# Side-chain changes in a nanobody directed at a BrnT family toxin

An isoleucine in a loop near the amino terminus marks this site on a bacterial BrnT family toxin, beside a hydrophobic patch flanked by charged residues. The binder is a nanobody of 118 residues. All structures here are predicted, and the binding outcomes are computed from them rather than measured.

Target sequence: MVLGDDLINIQGFEWDKGNLEHIEKHSVDYRECEEIFLNEPLLLSEDEAHSKIERRFQALGVTNERRLIFLAFTIRKNKIRVVSARDQNRKERKELQQGGGENYE

Starting nanobody: QVQLQESGGGLVQPGGSLRLSCIASGRTSSLYVMGWFRQVPGKERTFVSGIRLSDGRTYYVNSVKGRFTISRDRAKNTVYLQMNSLKPEDTAVYYCAARRRGLLYAYWGQGTQVTVSS

The predicted pose of the binder on its target:
Amino acid sequence: MVLGDDLINIQGFEWDKGNLEHIEKHSVDYRECEEIFLNEPLLLSEDEAHSKIERRFQALGVTNERRLIFLAFTIRKNKIRVVSARDQNRKERKELQQGGGENYE
Amino acid sequence: QVQLQESGGGLVQPGGSLRLSCIASGRTSSLYVMGWFRQVPGKERTFVSGIRLSDGRTYYVNSVKGRFTISRDRAKNTVYLQMNSLKPEDTAVYYCAARRRGLLYAYWGQGTQVTVSS
């Protein structure tokens, strides 16, 4: 699924002390977060439950070293702001395998 | 994987027109969006216009709506930006960019200079 028709102009990331420290709790490097948006497969969705005040999104993707990552993020000033990042669980890995094929054909 | 080659930039008077072209080569079947960004020295690149390759839907930043038109020739793997009613503030290096279904543009051309000056 591609949410990103209204996100046509995204061209970078917003990193600060807060979100960098948060992702380090799961031993995720900020560069790994950036990599999943350039690699395949990638499955994007909107988290409607958390999108009432600020639109919130989820990504399932893979790093350059093939680590499977779940990300929660928002968009600010056409930049991706990662809110949380961690390894995918079994259900998420299955979702990416099934849905990720659609994104890359 | 994918190479992008721009052409069509140049010097033009205010009110004039230019047409930019971008030819894509390589594994172009994986591309989902092609478009144009522009950059003024000392500032970050900004989006100008894009076209979704599956259905041809077009997108424009507000400052160019009604003046710029993006289009494509599917047979030539080419995207065009027709720029009419050019203003000095349109002066920039214009980059062709392309992305797969992810949110980030992964492929970029070398850029072509557009200068609008009397």

Numbering runs sequentially along each chain and follows no antibody scheme. At the outset, the binder's Val33, Phe47, Tyr59 and Tyr105 surround that isoleucine, target Ile8, while Leu103 and Leu104 of CDR3 cover the hydrophobic patch. Each round alters the binder and is compared with the parent, the best design up to that point.

## Round 1: arginine 52 to tyrosine, arginine 99 to tyrosine

Were the binder to take on both tyrosines, the predicted result would be a large loss of binding. In the parent, Arg52 of CDR2 forms a salt bridge with target Asp5, and Arg99 of CDR3 hydrogen-bonds to the backbone of target Gly4 and Leu7. The variant cannot be placed reliably. Tyrosine lacks arginine's charge and multiple hydrogen-bond donors, which could matter at either position.

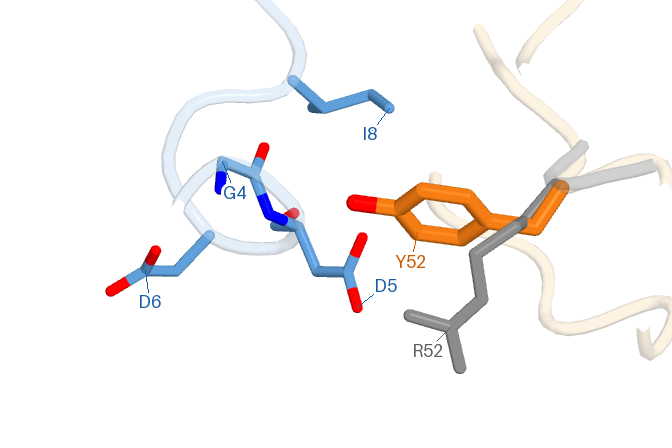
Arginine 52 to tyrosine, overlaid on the parent's pose near target Asp5 and Ile8, with the old side chain gray, the new one orange and target residues blue. These views use one predicted model apiece and draw its polar contacts as dashes; only those that persist from model to model count as bonds in the text.

## Round 2: arginine 100 to lysine, glycine 102 to threonine

For the Lys100 and Thr102 variant, predicted affinity is much higher than the parent's. Lys100 still lies against target Glu40, though without arginine's salt bridge. Gly102 only grazed target Leu42, whereas Thr102 packs against target Leu38 and Asn39.

Binder Leu103 leaves target Leu44, but new backbone hydrogen bonds join Arg101 to target Glu40 and both CDR3 leucines to target Phe37. Threonine may steady the loop in this arrangement, although the two changes cannot be credited separately. Both are carried forward.

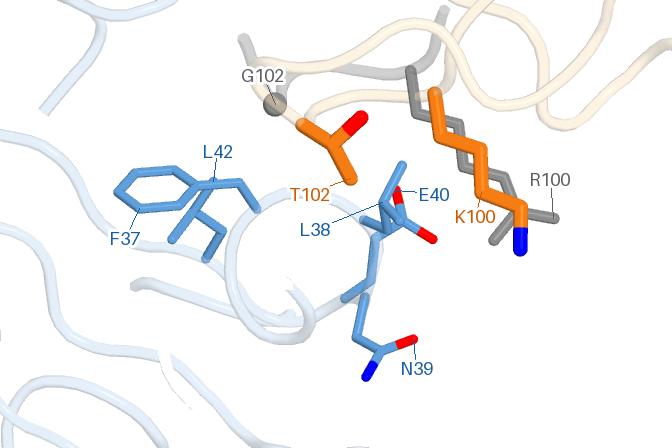
Glycine 102 to threonine and arginine 100 to lysine, beside target Leu38, Asn39 and Glu40.

## Round 3: serine 29 to lysine, leucine 104 to valine

Adding Lys29 and Val104 is expected to leave binding about the same. Ser29 of CDR1 merely brushes target Glu105, and lysine finds no lasting partner. Val104 keeps the backbone bond to target Phe37 and packs on target Phe13, Phe37 and Leu38, but falls short of Ile10, Gln11 and Ile80. Binder Leu103 picks up target Gly4 and Leu44, perhaps offsetting this and other contacts lost along the loop. The parent is retained.

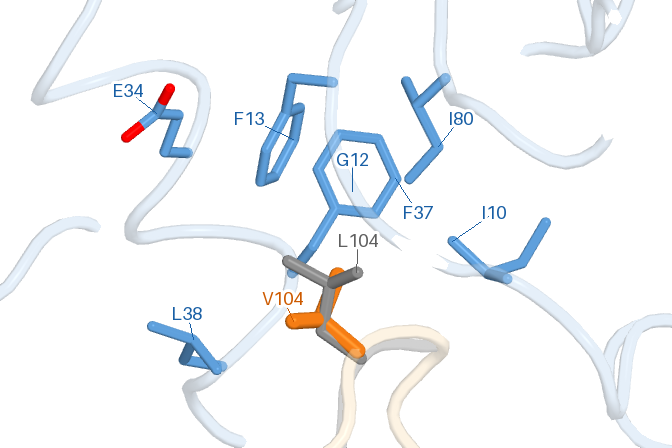
Leucine 104 to valine among target Phe13, Phe37 and Leu38.

## Round 4: leucine 103 to phenylalanine, leucine 104 to proline

With Phe103 and Pro104, the modelled result is a severe loss of binding, and no dependable complex emerges. The parent's Leu103 nestles among target Leu7, Ile10, Phe37, Phe73 and Ile80, where a rigid ring may fit poorly. Proline lacks an amide hydrogen and could disrupt the backbone pairing with target Phe37.

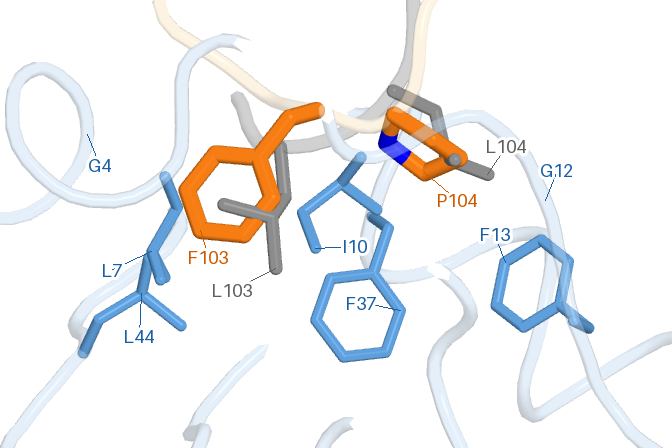
Leucine 103 to phenylalanine and leucine 104 to proline, near target Leu7, Ile10, Phe13 and Phe37.

## Round 5: tyrosine 59 to isoleucine, leucine 103 to isoleucine

The double isoleucine variant has far lower predicted affinity. Ile59 in CDR2 still touches target Ile8, but Ile103 trades target Phe73 and Ile80 for Leu44. Binder Arg99 also loses its bond to target Leu7, and binder Leu104 leaves target Ile10. Shape may therefore matter as well as hydrophobicity.

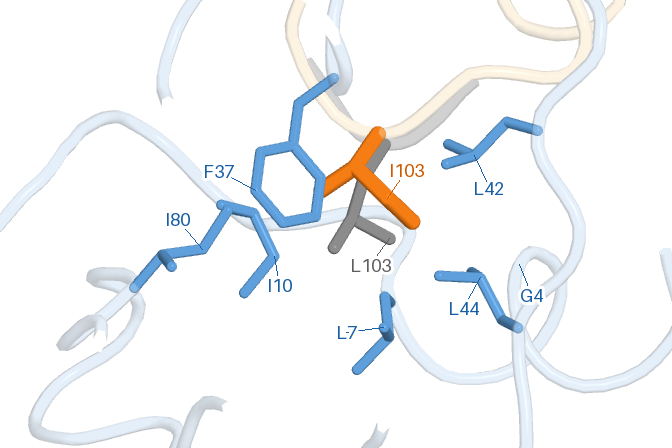
Leucine 103 to isoleucine among target Leu7, Ile10, Leu44 and Ile80.

## Round 6: tyrosine 59 to asparagine, leucine 104 to glutamate

Introducing Asn59 and Glu104 should, by prediction, make binding much weaker, and the binder's placement becomes uncertain. Asparagine removes the ring that covers target Ile8. Glutamate would bring a charge against target Phe13, Phe37 and Leu38, probably at a steep cost in lost hydration.

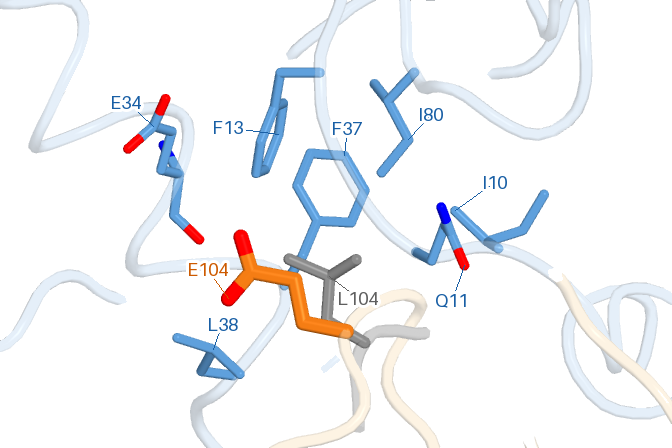
Leucine 104 to glutamate, overlaid on the parent's pose near target Phe13, Phe37 and Leu38.

## Round 7: leucine 104 to methionine, alanine 106 to phenylalanine

Were the binder to acquire Met104 and Phe106, predicted binding would fall sharply. Met104 keeps most of leucine's neighbours and adds target Gly12, but loses target Ile80 and the backbone bond to target Phe37. Phe106 packs against target Leu38, which alanine hardly reached. The missing bond may contribute, but the contacts do not fully explain so large a drop.

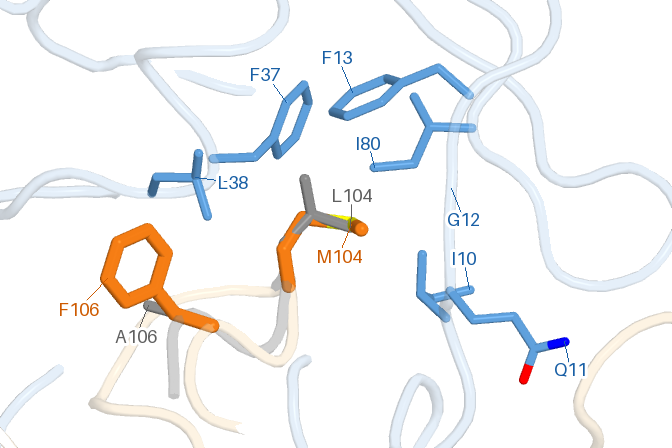
Leucine 104 to methionine and alanine 106 to phenylalanine, near target Phe13, Phe37 and Leu38.

## Round 8: tyrosine 59 to arginine, arginine 101 to alanine

For the Arg59 and Ala101 variant, computed affinity is much lower. Arg59 abandons target Ile8 and only skims Asp5, while Ala101 loses the backbone hydrogen bond to target Glu40. Binder Val33 also leaves target Ile8, and Arg99 releases target Leu7, suggesting that the loosening spreads beyond the changed positions.

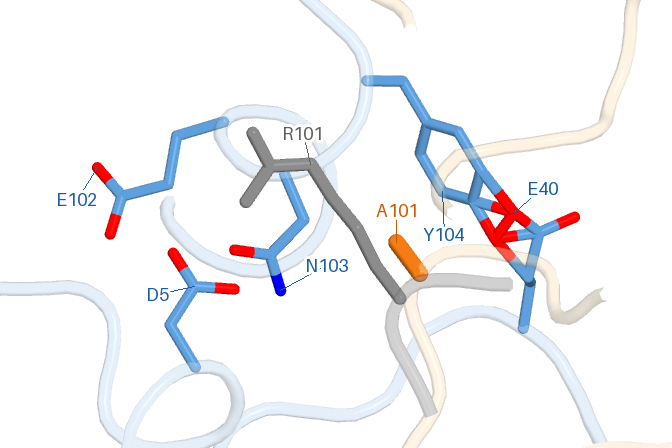
Arginine 101 to alanine near target Glu40 and Asn103.

## Round 9: serine 29 to arginine, lysine 100 to tyrosine

Adding Arg29 and Tyr100 should make predicted binding little different. Arg29 makes no persistent contact, and Tyr100 rests against target Glu40 as lysine does. A positive charge at position 100 thus appears dispensable. The parent stays.

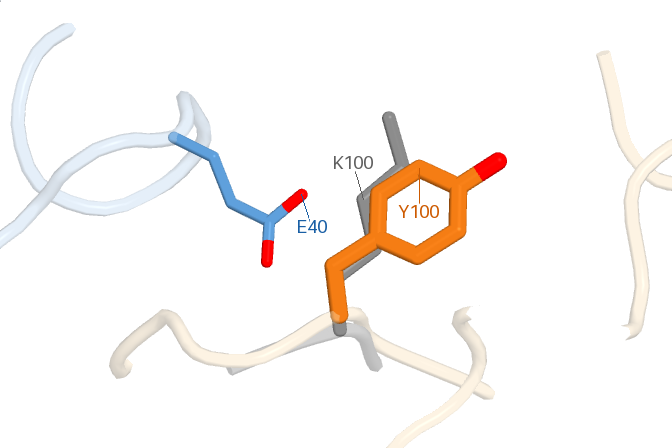
Lysine 100 to tyrosine beside target Glu40.

## Round 10: serine 29 to threonine, arginine 99 to valine

With Thr29 and Val99, the predicted result is a large loss of binding, with no trustworthy pose. Valine cannot supply arginine's hydrogen bonds to the backbone of target Gly4 and Leu7. Since position 29 has accepted larger residues, the change at 99 is the likelier cause.

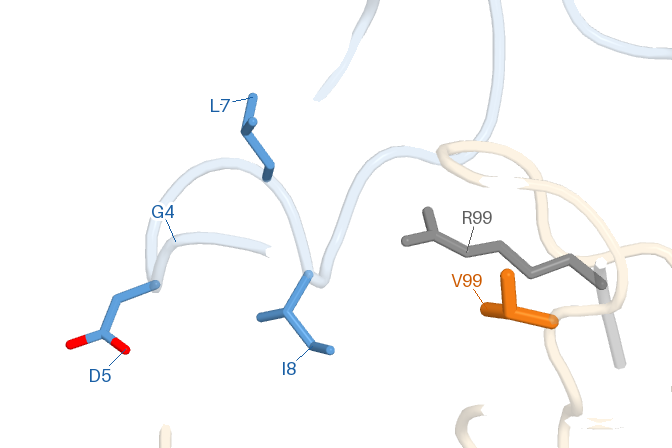
Arginine 99 to valine near target Gly4 and Leu7.

## Round 11: valine 33 to threonine, arginine 101 to threonine

The double threonine variant has far lower modelled affinity and no well-defined complex. Thr33 in CDR1 puts a hydroxyl where valine packs on target Ile8. Thr101 branches close to the backbone and may disturb the hydrogen bond to target Glu40. Either could be responsible.

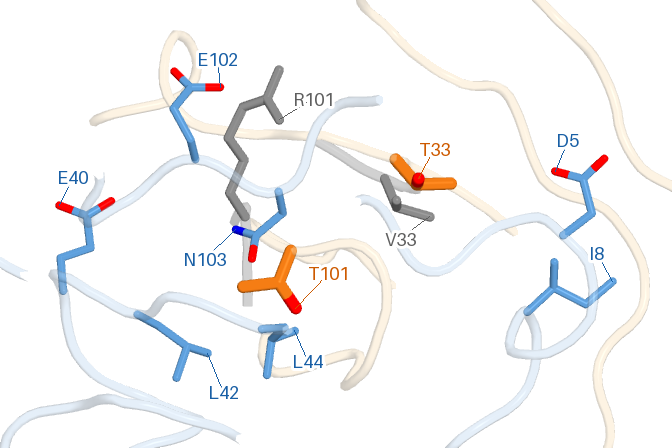
Arginine 101 to threonine and valine 33 to threonine, near target Ile8 and Glu40.

## Round 12: tyrosine 32 to arginine, arginine 52 to phenylalanine

Adding Arg32 and Phe52 is predicted to make binding tighter. Tyr32 of CDR1 hydrogen-bonded to target Asp5, whereas Arg32 has no stable partner. Arg52, which in this parent only packs on Asp5, gives way to a ring against target Gly4 and Ile8.

Extra nonpolar cover for Ile8 plausibly explains the gain, though neither change is tested alone. It also hints that round 1 suffered more from losing Arg99 than from a ring at 52. Both changes enter the new parent, where binder Arg57 forms a salt bridge with target Asp5.

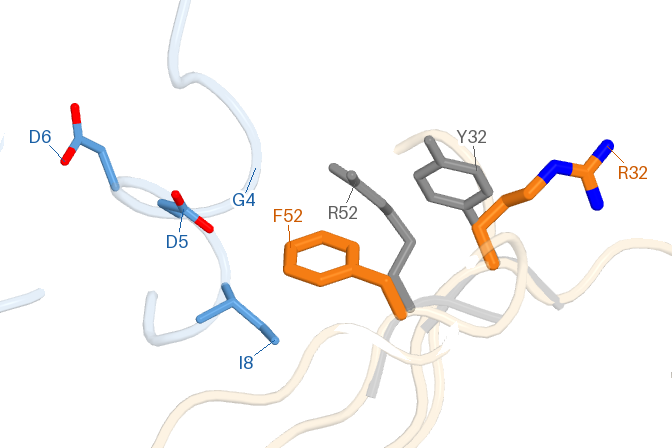
Arginine 52 to phenylalanine and tyrosine 32 to arginine, near target Gly4, Asp5 and Ile8.

## Round 13: tyrosine 59 to asparagine, leucine 103 to tyrosine

Were the binder to take on Asn59 and Tyr103, computed binding would drop steeply. No reliable pose is found. Asparagine offers target Ile8 less cover, and tyrosine brings bulk and a hydroxyl to the nonpolar site that leucine fills beside target Phe73 and Ile80.

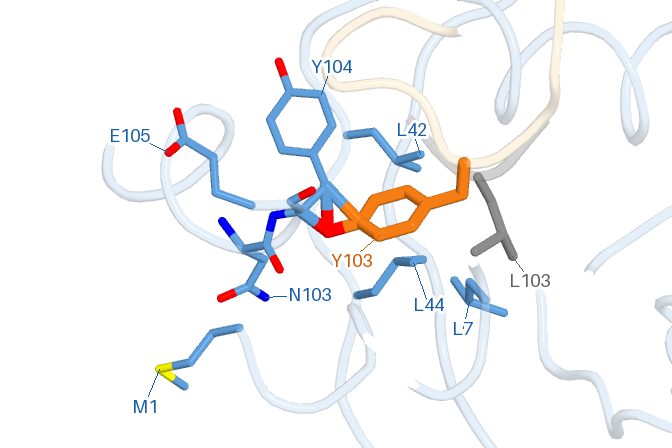
Leucine 103 to tyrosine near target Leu7, Leu42 and Leu44.

## Round 14: arginine 99 to threonine, tyrosine 105 to isoleucine

For the Thr99 and Ile105 variant, predicted affinity is much lower and the pose is unresolved. Threonine is probably too short to keep arginine's bond to the backbone of target Leu7. Isoleucine replaces a CDR3 tyrosine that both packs on target Ile8 and hydrogen-bonds to its backbone.

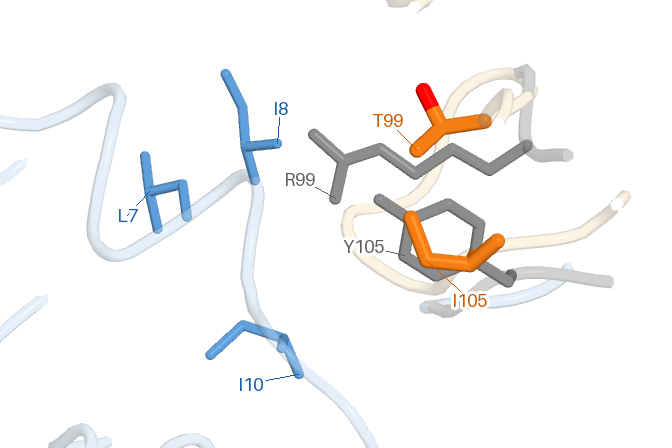
Tyrosine 105 to isoleucine and arginine 99 to threonine, near target Leu7, Ile8 and Ile10.

## Round 15: valine 33 to leucine, arginine 99 to histidine

Introducing Leu33 and His99 is expected to weaken binding greatly, and the complex is poorly defined. Leucine may crowd target Ile8 where valine fits. Histidine can donate a hydrogen bond, but is shorter than arginine and mostly uncharged, so it may miss target Leu7.

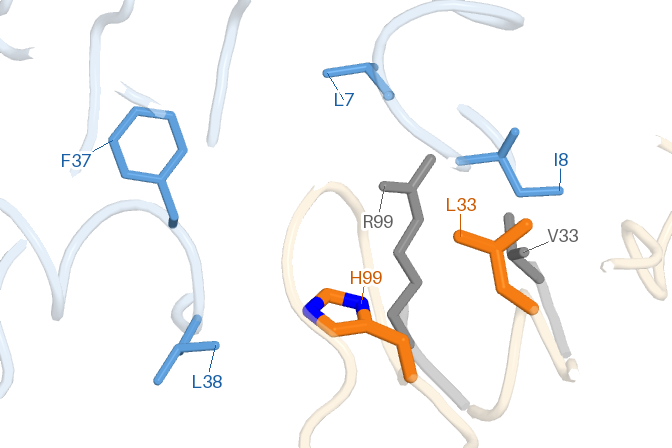
Arginine 99 to histidine and valine 33 to leucine, near target Leu7 and Ile8.

## Round 16: tyrosine 59 to asparagine, arginine 99 to tyrosine

With Asn59 and Tyr99, the modelled result is a large loss of binding, without a credible pose. The pair removes the ring on target Ile8 and the guanidinium group bonded to target Leu7, so their effects cannot be separated.

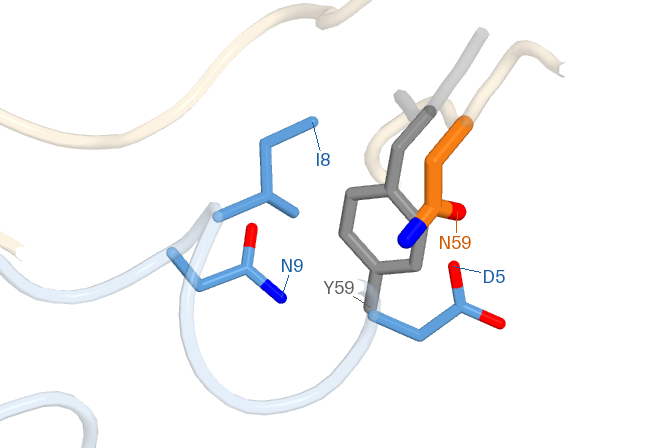
Tyrosine 59 to asparagine near target Asp5, Ile8 and Asn9.

## Round 17: tyrosine 59 to histidine, arginine 99 to glycine

The His59 and Gly99 variant has far lower predicted affinity and cannot be positioned with confidence. Histidine offers target Ile8 a smaller, more polar ring. Glycine leaves no side chain to reach target Leu7 and may also loosen CDR3.

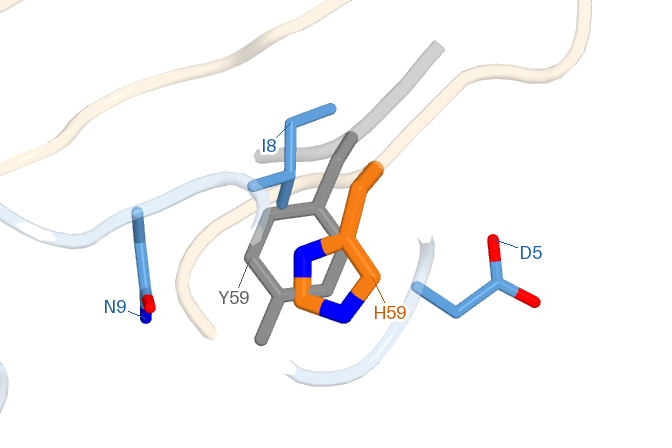
Tyrosine 59 to histidine near target Asp5, Ile8 and Asn9.

## Round 18: arginine 57 to glutamine, tyrosine 105 to tryptophan

Adding Gln57 and Trp105 should make predicted binding much weaker. Gln57 in CDR2 forfeits the salt bridge with target Asp5. Trp105 preserves both the packing and the hydrogen bond at target Ile8, but framework Phe47 of the binder loses its backbone bond to target Gln11. The lost charge pair and the larger ring are both plausible causes.

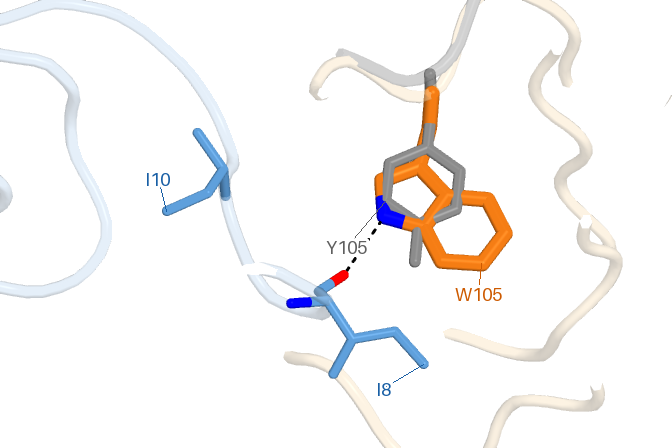
Tyrosine 105 to tryptophan beside target Ile8 and Ile10.

## The resulting design

The best design is the round 12 variant, carrying Arg32, Phe52, Lys100 and Thr102. Its interface is modelled with confidence, and its predicted binding is far better than that of the starting nanobody.

Final nanobody: QVQLQESGGGLVQPGGSLRLSCIASGRTSSLRVMGWFRQVPGKERTFVSGIFLSDGRTYYVNSVKGRFTISRDRAKNTVYLQMNSLKPEDTAVYYCAARKRTLLYAYWGQGTQVTVSS

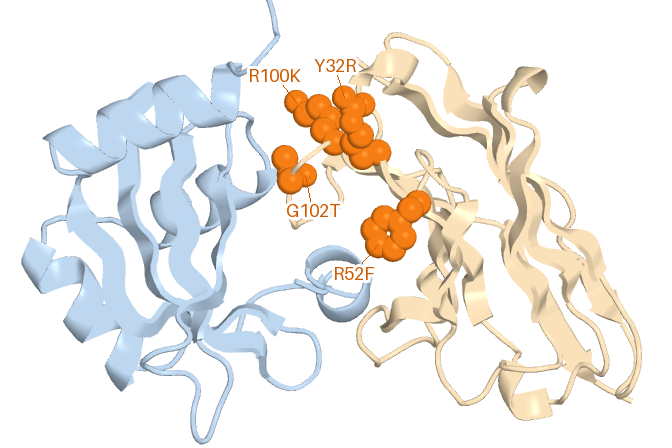
The final complex, with the target pale blue, the binder pale orange and side chains that differ from the start as orange spheres.

## What the target asks of a binder

Because all changes come in pairs, preferences at single positions are inferences. The predictions favor enclosing target Ile8 with the binder's compact Val33 and aromatic Phe47, Phe52, Tyr59 and Tyr105. On the hydrophobic patch they favor leucine at binder positions 103 and 104, with valine tolerated at 104. These leucines pair with the backbone of target Phe37, next to Thr102 on target Leu38 and Asn39.

The favored polar contacts run from binder Arg99 to the backbone of target Leu7, from Arg57 to target Asp5, and from Arg101 to target Glu40. In the framework, binder Glu44 pairs with target Lys79, a contact no round tests. Binder positions 29 and 100 appear permissive.

The predictions argue against replacing Arg99 or Tyr59, since every variant that does so fares far worse. They also disfavor rings or isoleucine at 103, proline or a negative charge at 104, and added bulk that comes at the cost of the backbone pairing with target Phe37.